An antibody Fv against an ArsR family regulator from Ignisphaera

The surface that this antibody covered had two parts: a helical stretch, where greasy side chains lay among charged ones, and the strands beside it. It belonged to our target, an ArsR family transcriptional regulator from Ignisphaera.

The target sequence: MFVKRRIQQKILEYLKERGEATDKELLEIIGKEFSISYTDLLKILMYLEIEGYIEVKLLKDSFNIVQKTASKRRIL

The starting antibody: VH: EVQLVQSGAEVKKPGSSVKVSCKASGGDFSINYISWVRQAPGQGLEWMGVIIPLIGSTNYAQKFQGRVTITADESTSTAYMELSSLRSEDTAVYYCARQRFGTDYIDYWGQGTLVTVSS VL: NFMLTQPHSVSESPGKTVTISCTRSSGSIGSYPVQWYQQRPGSAPTTVIYEDSKRPSGVPDRFSGSIDSSSNSASLTISGLKTEDEADYYCQSRDSSKGIYVFGGGTKLTVL

Predicted structure:
């Protein structure tokens, strides 16, 4: 099983249920099940954003992540 | 202050390749998107492609697919655009442009690099 | 995948107001934020409007941006025109991916 793909799926599932999350919240939630660095999370988020699955907004000291609801996106 | 400094002007023959560099300073290189945009003499801006330096992922405009290669070297904070099989219509000023992750716009432009393709 | 159409040129007198349109050929103009860039002769572009209507620091408040869903267009409005506003102006948006940009054809603004 590809750990990266499972992390991507968990992020998208969490966002679907909650509407939005910060990068810090995602790191905490994902860290309960996976050993992941902040840099690895960042790579995953940038991939998901460029592929059109999420939208990211820069806040003062974090990122807010929202699942795209009306966009075309690939199923992971 | 963020700066994008590009390599100098080049004169190339048809059928050759050019590689333009874009060195970033004064900010985090890895959490940015770097786009390449060109402008032929008297013409508008034309997007060529983008790289995410942190992961090396690229997207290219269909017009340039197969001829353009965008790369980045995180250790030197430098992005590169290589255009192959050059033609006279590739004569243009080539810009690199930065977008910070989490924003929706280009915040810094390089100074531009003139590439002239002539026999 | 879509085009952004701008008038080729506009002109207006100092002190007056000009509006430059940017019409999206397919999909909704409201689907992604619209940016506006100013390019003076011999210079790289600079951002004058981002996210439809926001101004970067240092851009005068006489520059404003708007979206019109009924005409599927964005507009850049410059009031109190000054000779220094004479430049080329480009709108920009993206399609379904953040990394794919589309520029309008550009508008030459002449201040007479």

Nothing here was measured: the structures were predicted, and each effect came from comparing computed assessments of the interface. Numbering runs sequentially along each chain. I will always mark antibody residues as heavy or light, so all others are the target's. Each mutant was built on the best design up to that point, the working design, and compared with it.

1. The first mutant had tyrosine in place of both heavy Phe101 and heavy Thr103, in CDR-H3. The phenylalanine had nestled against the target's Leu42, Leu45, Met46, Glu49, Val56 and Phe63, while the threonine had no lasting partner. Predicted affinity fell sharply. The antibody could not be placed reliably, so I could only suspect that a hydroxyl suited this largely hydrophobic patch poorly.

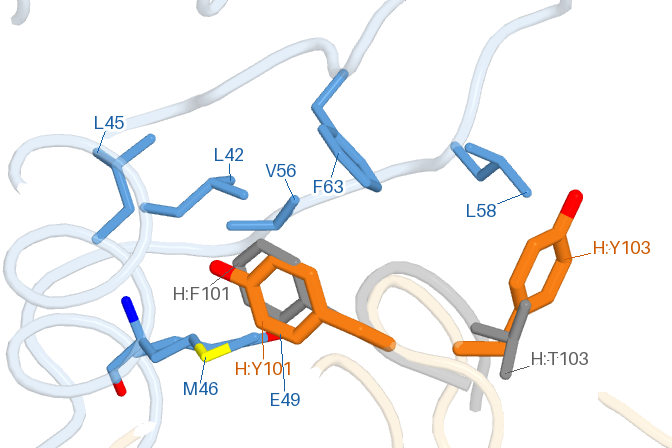
Tyrosines in place of heavy Phe101 and heavy Thr103, with old side chains gray, new ones orange, and target residues, including Met46, Leu58 and Phe63, blue. The close-ups each come from a single predicted structure, whose polar contacts are dashed; some don't hold up in repeat predictions, and the text doesn't count them.

2. Next came threonine in place of heavy Phe101, the ring on that patch, and valine in place of the unengaged heavy Thr103. This mutant was predicted to bind more weakly. The threonine kept Met46, Val56 and Phe63 but lost Leu42, Leu45 and Glu49, and the valine met Leu58. That gain probably could not repay the loss of a broad ring spanning helix and strands.

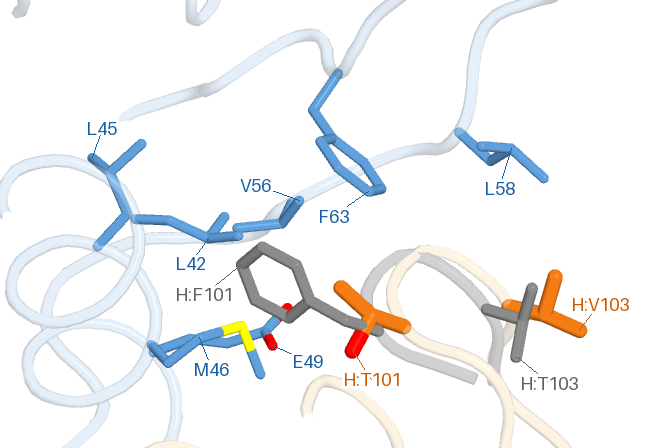
Threonine in place of heavy Phe101 and valine in place of heavy Thr103, with target Met46, Val56, Leu58 and Phe63.

3. Heavy Ile55, in CDR-H2, had rested on Lys43 and Tyr47, and light Lys98, in CDR-L3, had grazed Ile50. With glutamine in place of the first and histidine in place of the second, the predicted effect was negative. Glutamine kept both neighbours and histidine brushed Ile50 and Glu51. Some contacts formed elsewhere, but heavy Gly102 lost its backbone hydrogen bond to Leu58. That loss, or the polarity of glutamine, may have been the cost.

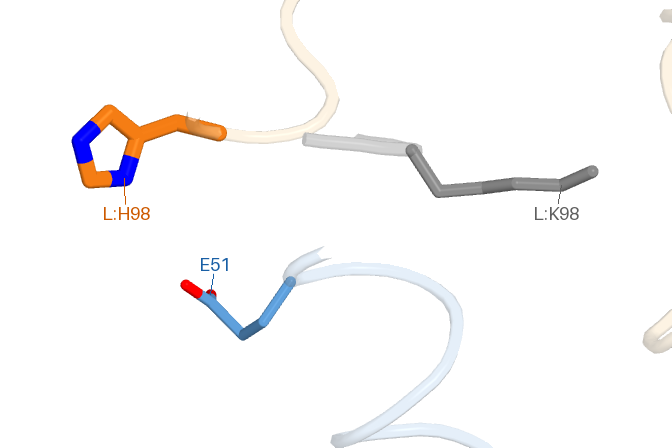
Histidine in place of light Lys98 near target Glu51, with the old antibody laid onto the new pose.

4. Asparagine went in place of heavy Val50, which had leaned on the target's Ile50, and tryptophan in place of heavy Asp104, which had sat near the like-charged Glu55. The pair was predicted to weaken binding. Tryptophan lay against Glu55, but asparagine hardly reached Ile50. Losing a hydrophobic contact perhaps outweighed any relief from repulsion.

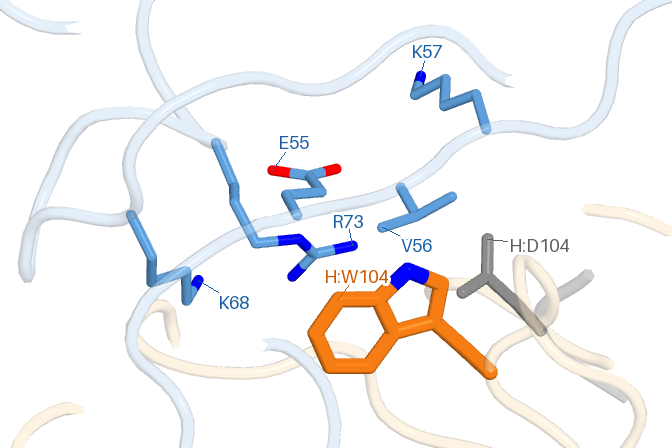
Tryptophan in place of heavy Asp104, with target Glu55, Lys57 and Lys68.

5. This mutant carried tyrosine in place of heavy Phe101, on the hydrophobic patch, and proline in place of heavy Thr103, which had no regular contact. It was predicted to bind far more weakly. No dependable arrangement emerged. Proline may have constrained the loop, although the tyrosine was the feature shared with the first mutant.

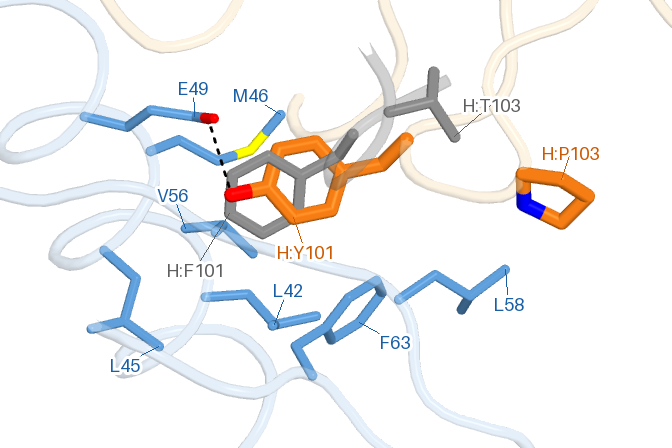
Tyrosine in place of heavy Phe101 and proline in place of heavy Thr103, with target Met46, Leu58 and Phe63.

6. Heavy Ile52 had covered Met46 and Ile50. Serine took its place, along with tyrosine in place of heavy Phe101, which also lay on Met46. These changes were predicted to be very harmful. The pose was again uncertain, but making two hydrophobic partners of one methionine more polar seemed a plausible cause.

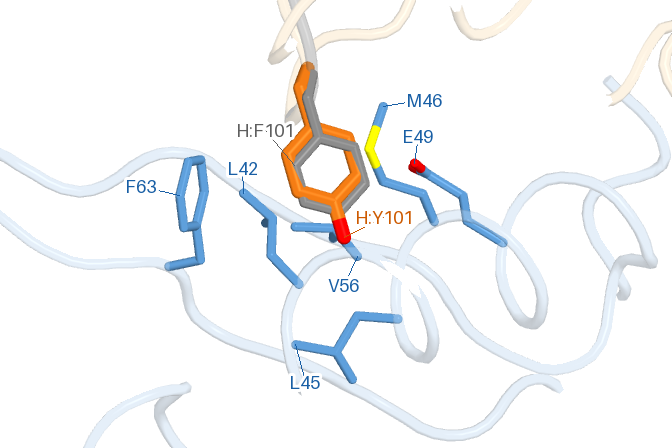
Tyrosine in place of heavy Phe101, with target Leu42, Met46 and Phe63.

7. In CDR-L3, glycine went in place of light Asp95, which had no settled contact, and arginine in place of light Lys98, at the fringe of Ile50. Predicted affinity rose, and this became the working design. The arginine formed salt bridges with Glu49 and Glu55 and a hydrogen bond to the backbone of Val56. Light Arg94 also paired with Glu55, and heavy Thr103 met Leu58. Arginine's broad, charged tip probably suited this acidic edge, though removing the aspartate may have helped too.

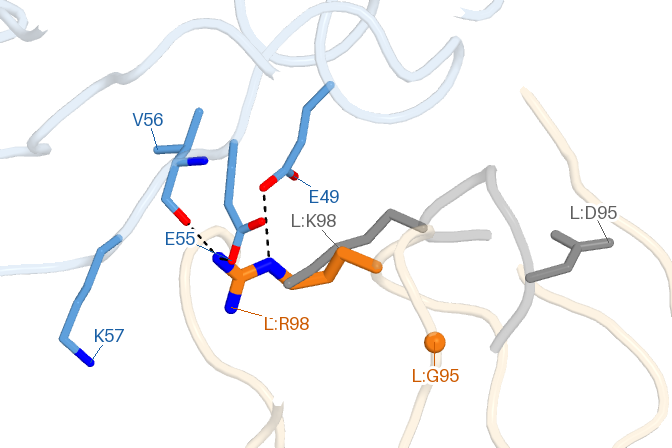
Arginine in place of light Lys98 and glycine in place of light Asp95, with target Glu49, Glu55 and Val56.

8. Then came serine in place of heavy Ile31, which had touched Met46, and leucine in place of light Gly99, which had no consistent partner. The mutant was predicted to bind more tightly, and both changes were carried forward. Serine only skimmed Leu42 and Met46, while leucine settled on Ile50, and heavy Asp104 no longer sat close to Glu55. The added hydrophobic cover was a likely benefit, but neither change was tried alone.

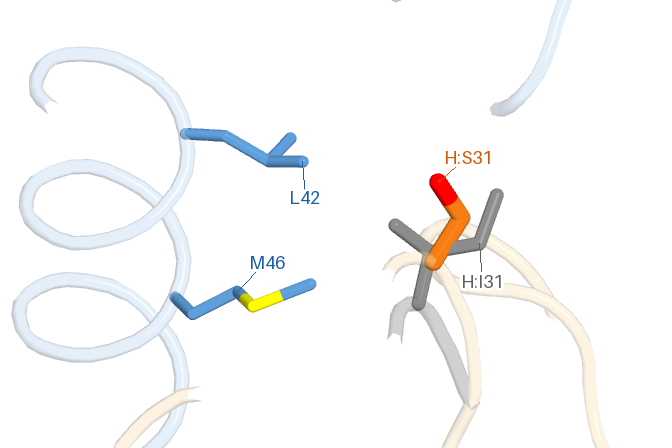
Serine in place of heavy Ile31, with target Leu42 and Met46.

9. Heavy Tyr33 had hydrogen-bonded to Glu49, and heavy Leu54 had lain across Thr39, Lys43 and Met46. Arginine in place of the tyrosine and lysine in place of the leucine were together predicted to be harmful. The arginine made a salt bridge with Glu49, but the lysine lost Thr39, and light Arg94 lost its bridge to Glu55. Glu49 already had a positive partner, and a lysine beside Lys43 probably brought repulsion.

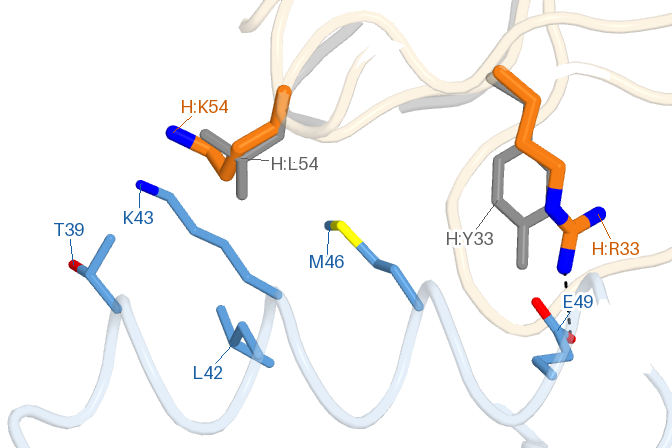
Lysine in place of heavy Leu54 and arginine in place of heavy Tyr33, with target Thr39, Lys43 and Glu49.

10. Tryptophan went in place of heavy Ser30, which had just reached Met46, and asparagine in place of light Gly30, which had no stable contact. The pair was predicted to be harmless but of no clear benefit, so the working design stood. Asparagine met Leu76, while tryptophan still only brushed Met46. Bulk at this rim apparently added little.

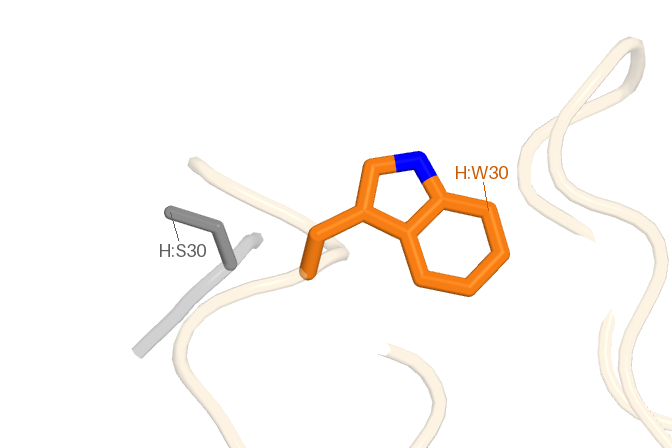
Tryptophan in place of heavy Ser30, with no target residue near enough to draw.

11. Neither heavy Gly56 nor light Ser97 had held any steady contact. With aspartate in place of the glycine and asparagine in place of the serine, the predicted effect was positive, and both joined the working design. Neither new residue engaged the target. Heavy Tyr33 actually lost its hydrogen bond to Glu49, and heavy Ser57 and heavy Asn59 left Ile50. The contacts did not explain this gain.

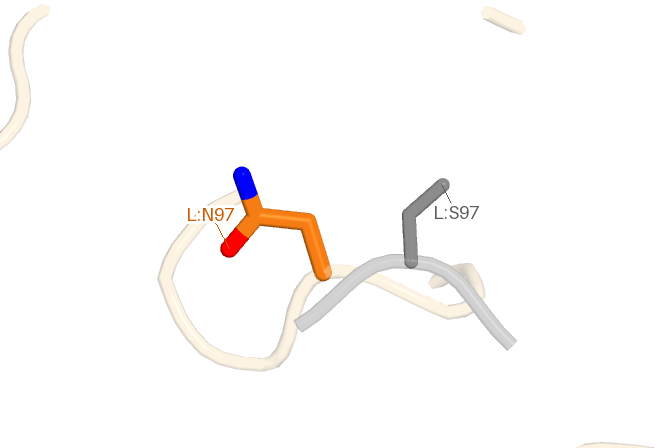
Asparagine in place of light Ser97, with no target residue near enough to draw.

12. This mutant had tyrosine in place of heavy Ile52, on Met46 and Ile50, and isoleucine in place of heavy Phe101, on the hydrophobic patch. Predicted affinity fell steeply. The antibody shifted, the tyrosine kept only Ile50, and the isoleucine reached only Met46 and Phe63. Heavy Leu54 also came off Thr39 and Met46. Shape, I inferred, mattered here as well as greasiness.

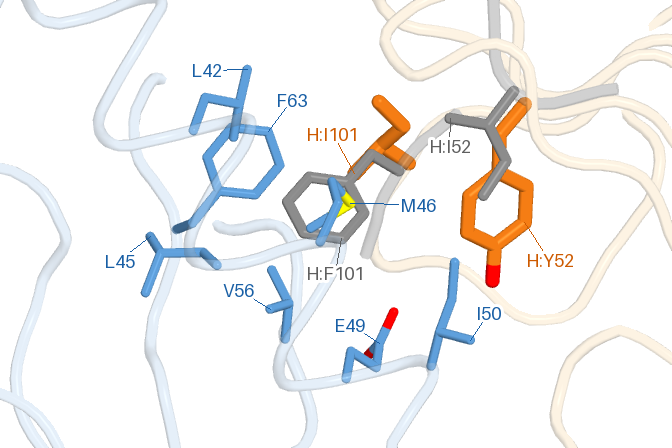
Isoleucine in place of heavy Phe101 and tyrosine in place of heavy Ile52, with target Met46, Ile50 and Phe63.

13. Leucine went in place of heavy Ile55, which had touched Lys43, Met46 and Tyr47, and tyrosine in place of heavy Phe101, which had reached from Leu45 to Phe63. This was predicted to weaken binding greatly. Leucine kept the same partners, while tyrosine gained a hydrogen bond to Glu49 and lost Leu45. That bond perhaps failed to repay burying a hydroxyl. The tyrosine was never tried alone, but every mutant carrying it fared far worse.

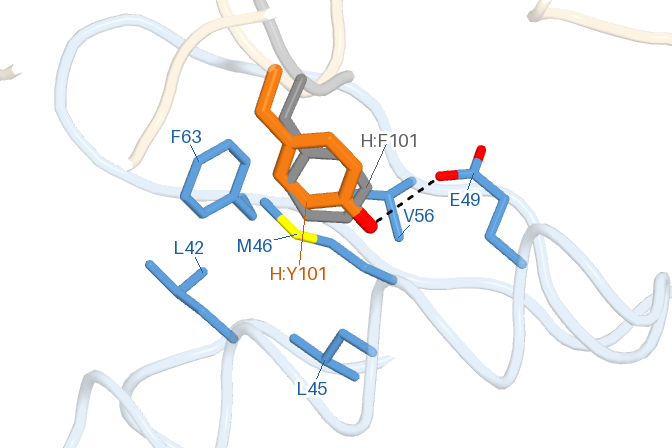
Tyrosine in place of heavy Phe101, with target Leu45, Glu49 and Phe63.

14. Heavy Gly102 had bonded backbone to backbone with Leu58, and light Arg98 had held its salt bridge to Glu49. With phenylalanine in place of the glycine and lysine in place of the arginine, the antibody was predicted to bind much more weakly. The pose moved: the new ring occupied the hydrophobic patch, heavy Phe101 lost Leu45 and Val56, and the lysine paired with Glu51. The rings seemed to compete for one site, at the expense of the backbone bond.

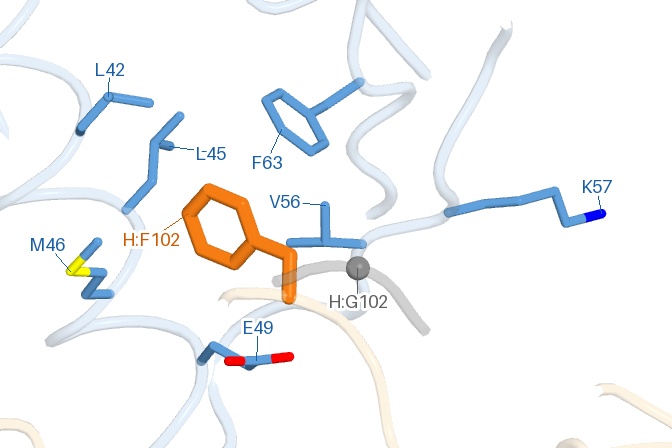
Phenylalanine in place of heavy Gly102, with target Leu45, Val56 and Phe63.

15. Next came arginine in place of heavy Ile55, on Lys43, Met46 and Tyr47, and aspartate in place of heavy Arg100, which had lain against Leu58. The predicted effect was strongly negative. With no trustworthy pose, I could only guess at repulsion from Lys43, or at aspartate being too short and polar to cover Leu58.

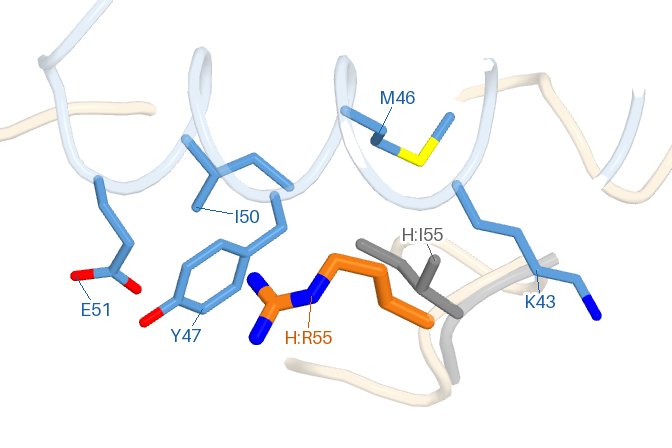
Arginine in place of heavy Ile55, with target Lys43, Met46 and Tyr47.

16. Valine went in place of heavy Gly102, the backbone partner of Leu58, and histidine in place of light Arg98, the charged partner of Glu49. Predicted affinity dropped a long way. In an altered pose, valine touched Val56 and histidine scarcely met Ile50, with both polar links gone. A branched side chain may have crowded the strand, and the shorter, mostly neutral histidine probably could not stand in for arginine.

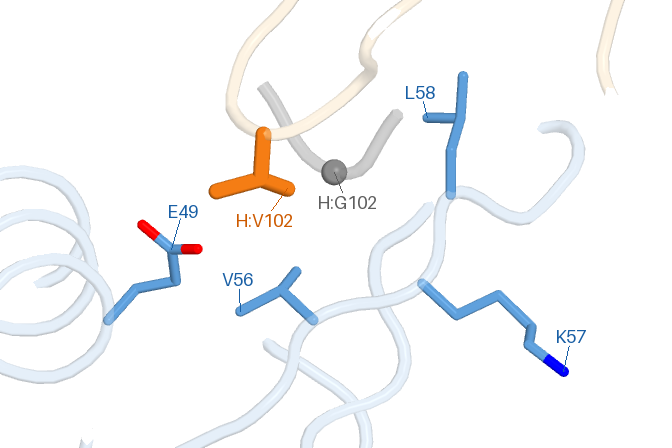
Valine in place of heavy Gly102, with target Val56, Lys57 and Leu58.

17. Tyrosine went in place of heavy Leu54, on Thr39, Lys43 and Met46, and valine in place of heavy Phe101, on the hydrophobic patch. The combination was predicted to be severely harmful. The antibody's position was left unresolved. Valine was plausibly too small for the patch, though the bulkier tyrosine could have contributed.

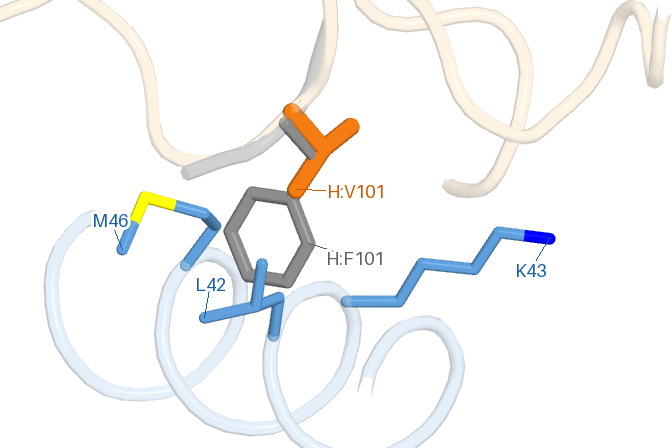
Valine in place of heavy Phe101, with target Leu42, Lys43 and Met46 and the old antibody laid onto the new pose.

The best design overall was therefore mutant 11: VH: EVQLVQSGAEVKKPGSSVKVSCKASGGDFSSNYISWVRQAPGQGLEWMGVIIPLIDSTNYAQKFQGRVTITADESTSTAYMELSSLRSEDTAVYYCARQRFGTDYIDYWGQGTLVTVSS VL: NFMLTQPHSVSESPGKTVTISCTRSSGSIGSYPVQWYQQRPGSAPTTVIYEDSKRPSGVPDRFSGSIDSSSNSASLTISGLKTEDEADYYCQSRGSNRLIYVFGGGTKLTVL

It differed from the start by heavy Ser31, heavy Asp56, light Gly95, light Asn97, light Arg98 and light Leu99. Its interface was modelled with confidence, and it was predicted to bind far more tightly than the starting antibody.

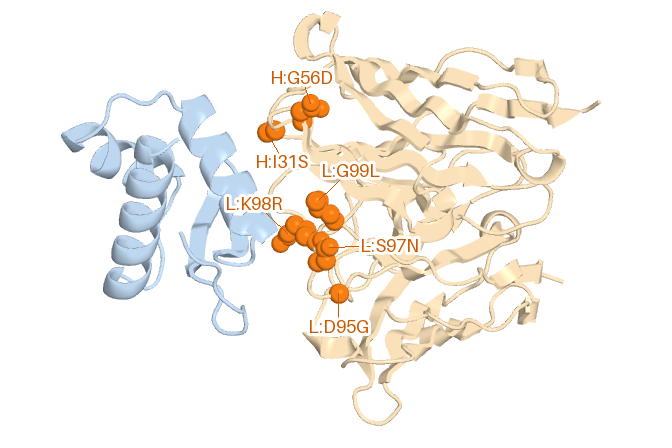
The whole final complex, with the target pale blue, the antibody pale orange and the side chains that differ from the start as orange spheres.

So what did this target want? Since changes came in pairs, the lessons for single positions remained inferences. The predictions favored heavy Phe101, a plain aromatic ring, across Leu42, Leu45, Met46, Val56 and Phe63. Beside it they favored heavy Gly102, small enough to bring its backbone to Leu58, with heavy Arg100 and heavy Thr103 flanking that same residue. Along the helix they favored aliphatic side chains: heavy Ile52, heavy Leu54, heavy Ile55 and light Leu99. At the acidic edge they favored light Arg98, paired with Glu49.

The predictions argued against adding a hydroxyl to the central ring or shrinking it, giving the neighbouring glycine a side chain, exchanging light Arg98 for lysine or histidine, and putting polar, charged or bulky aromatic residues where the aliphatic ones covered the helix.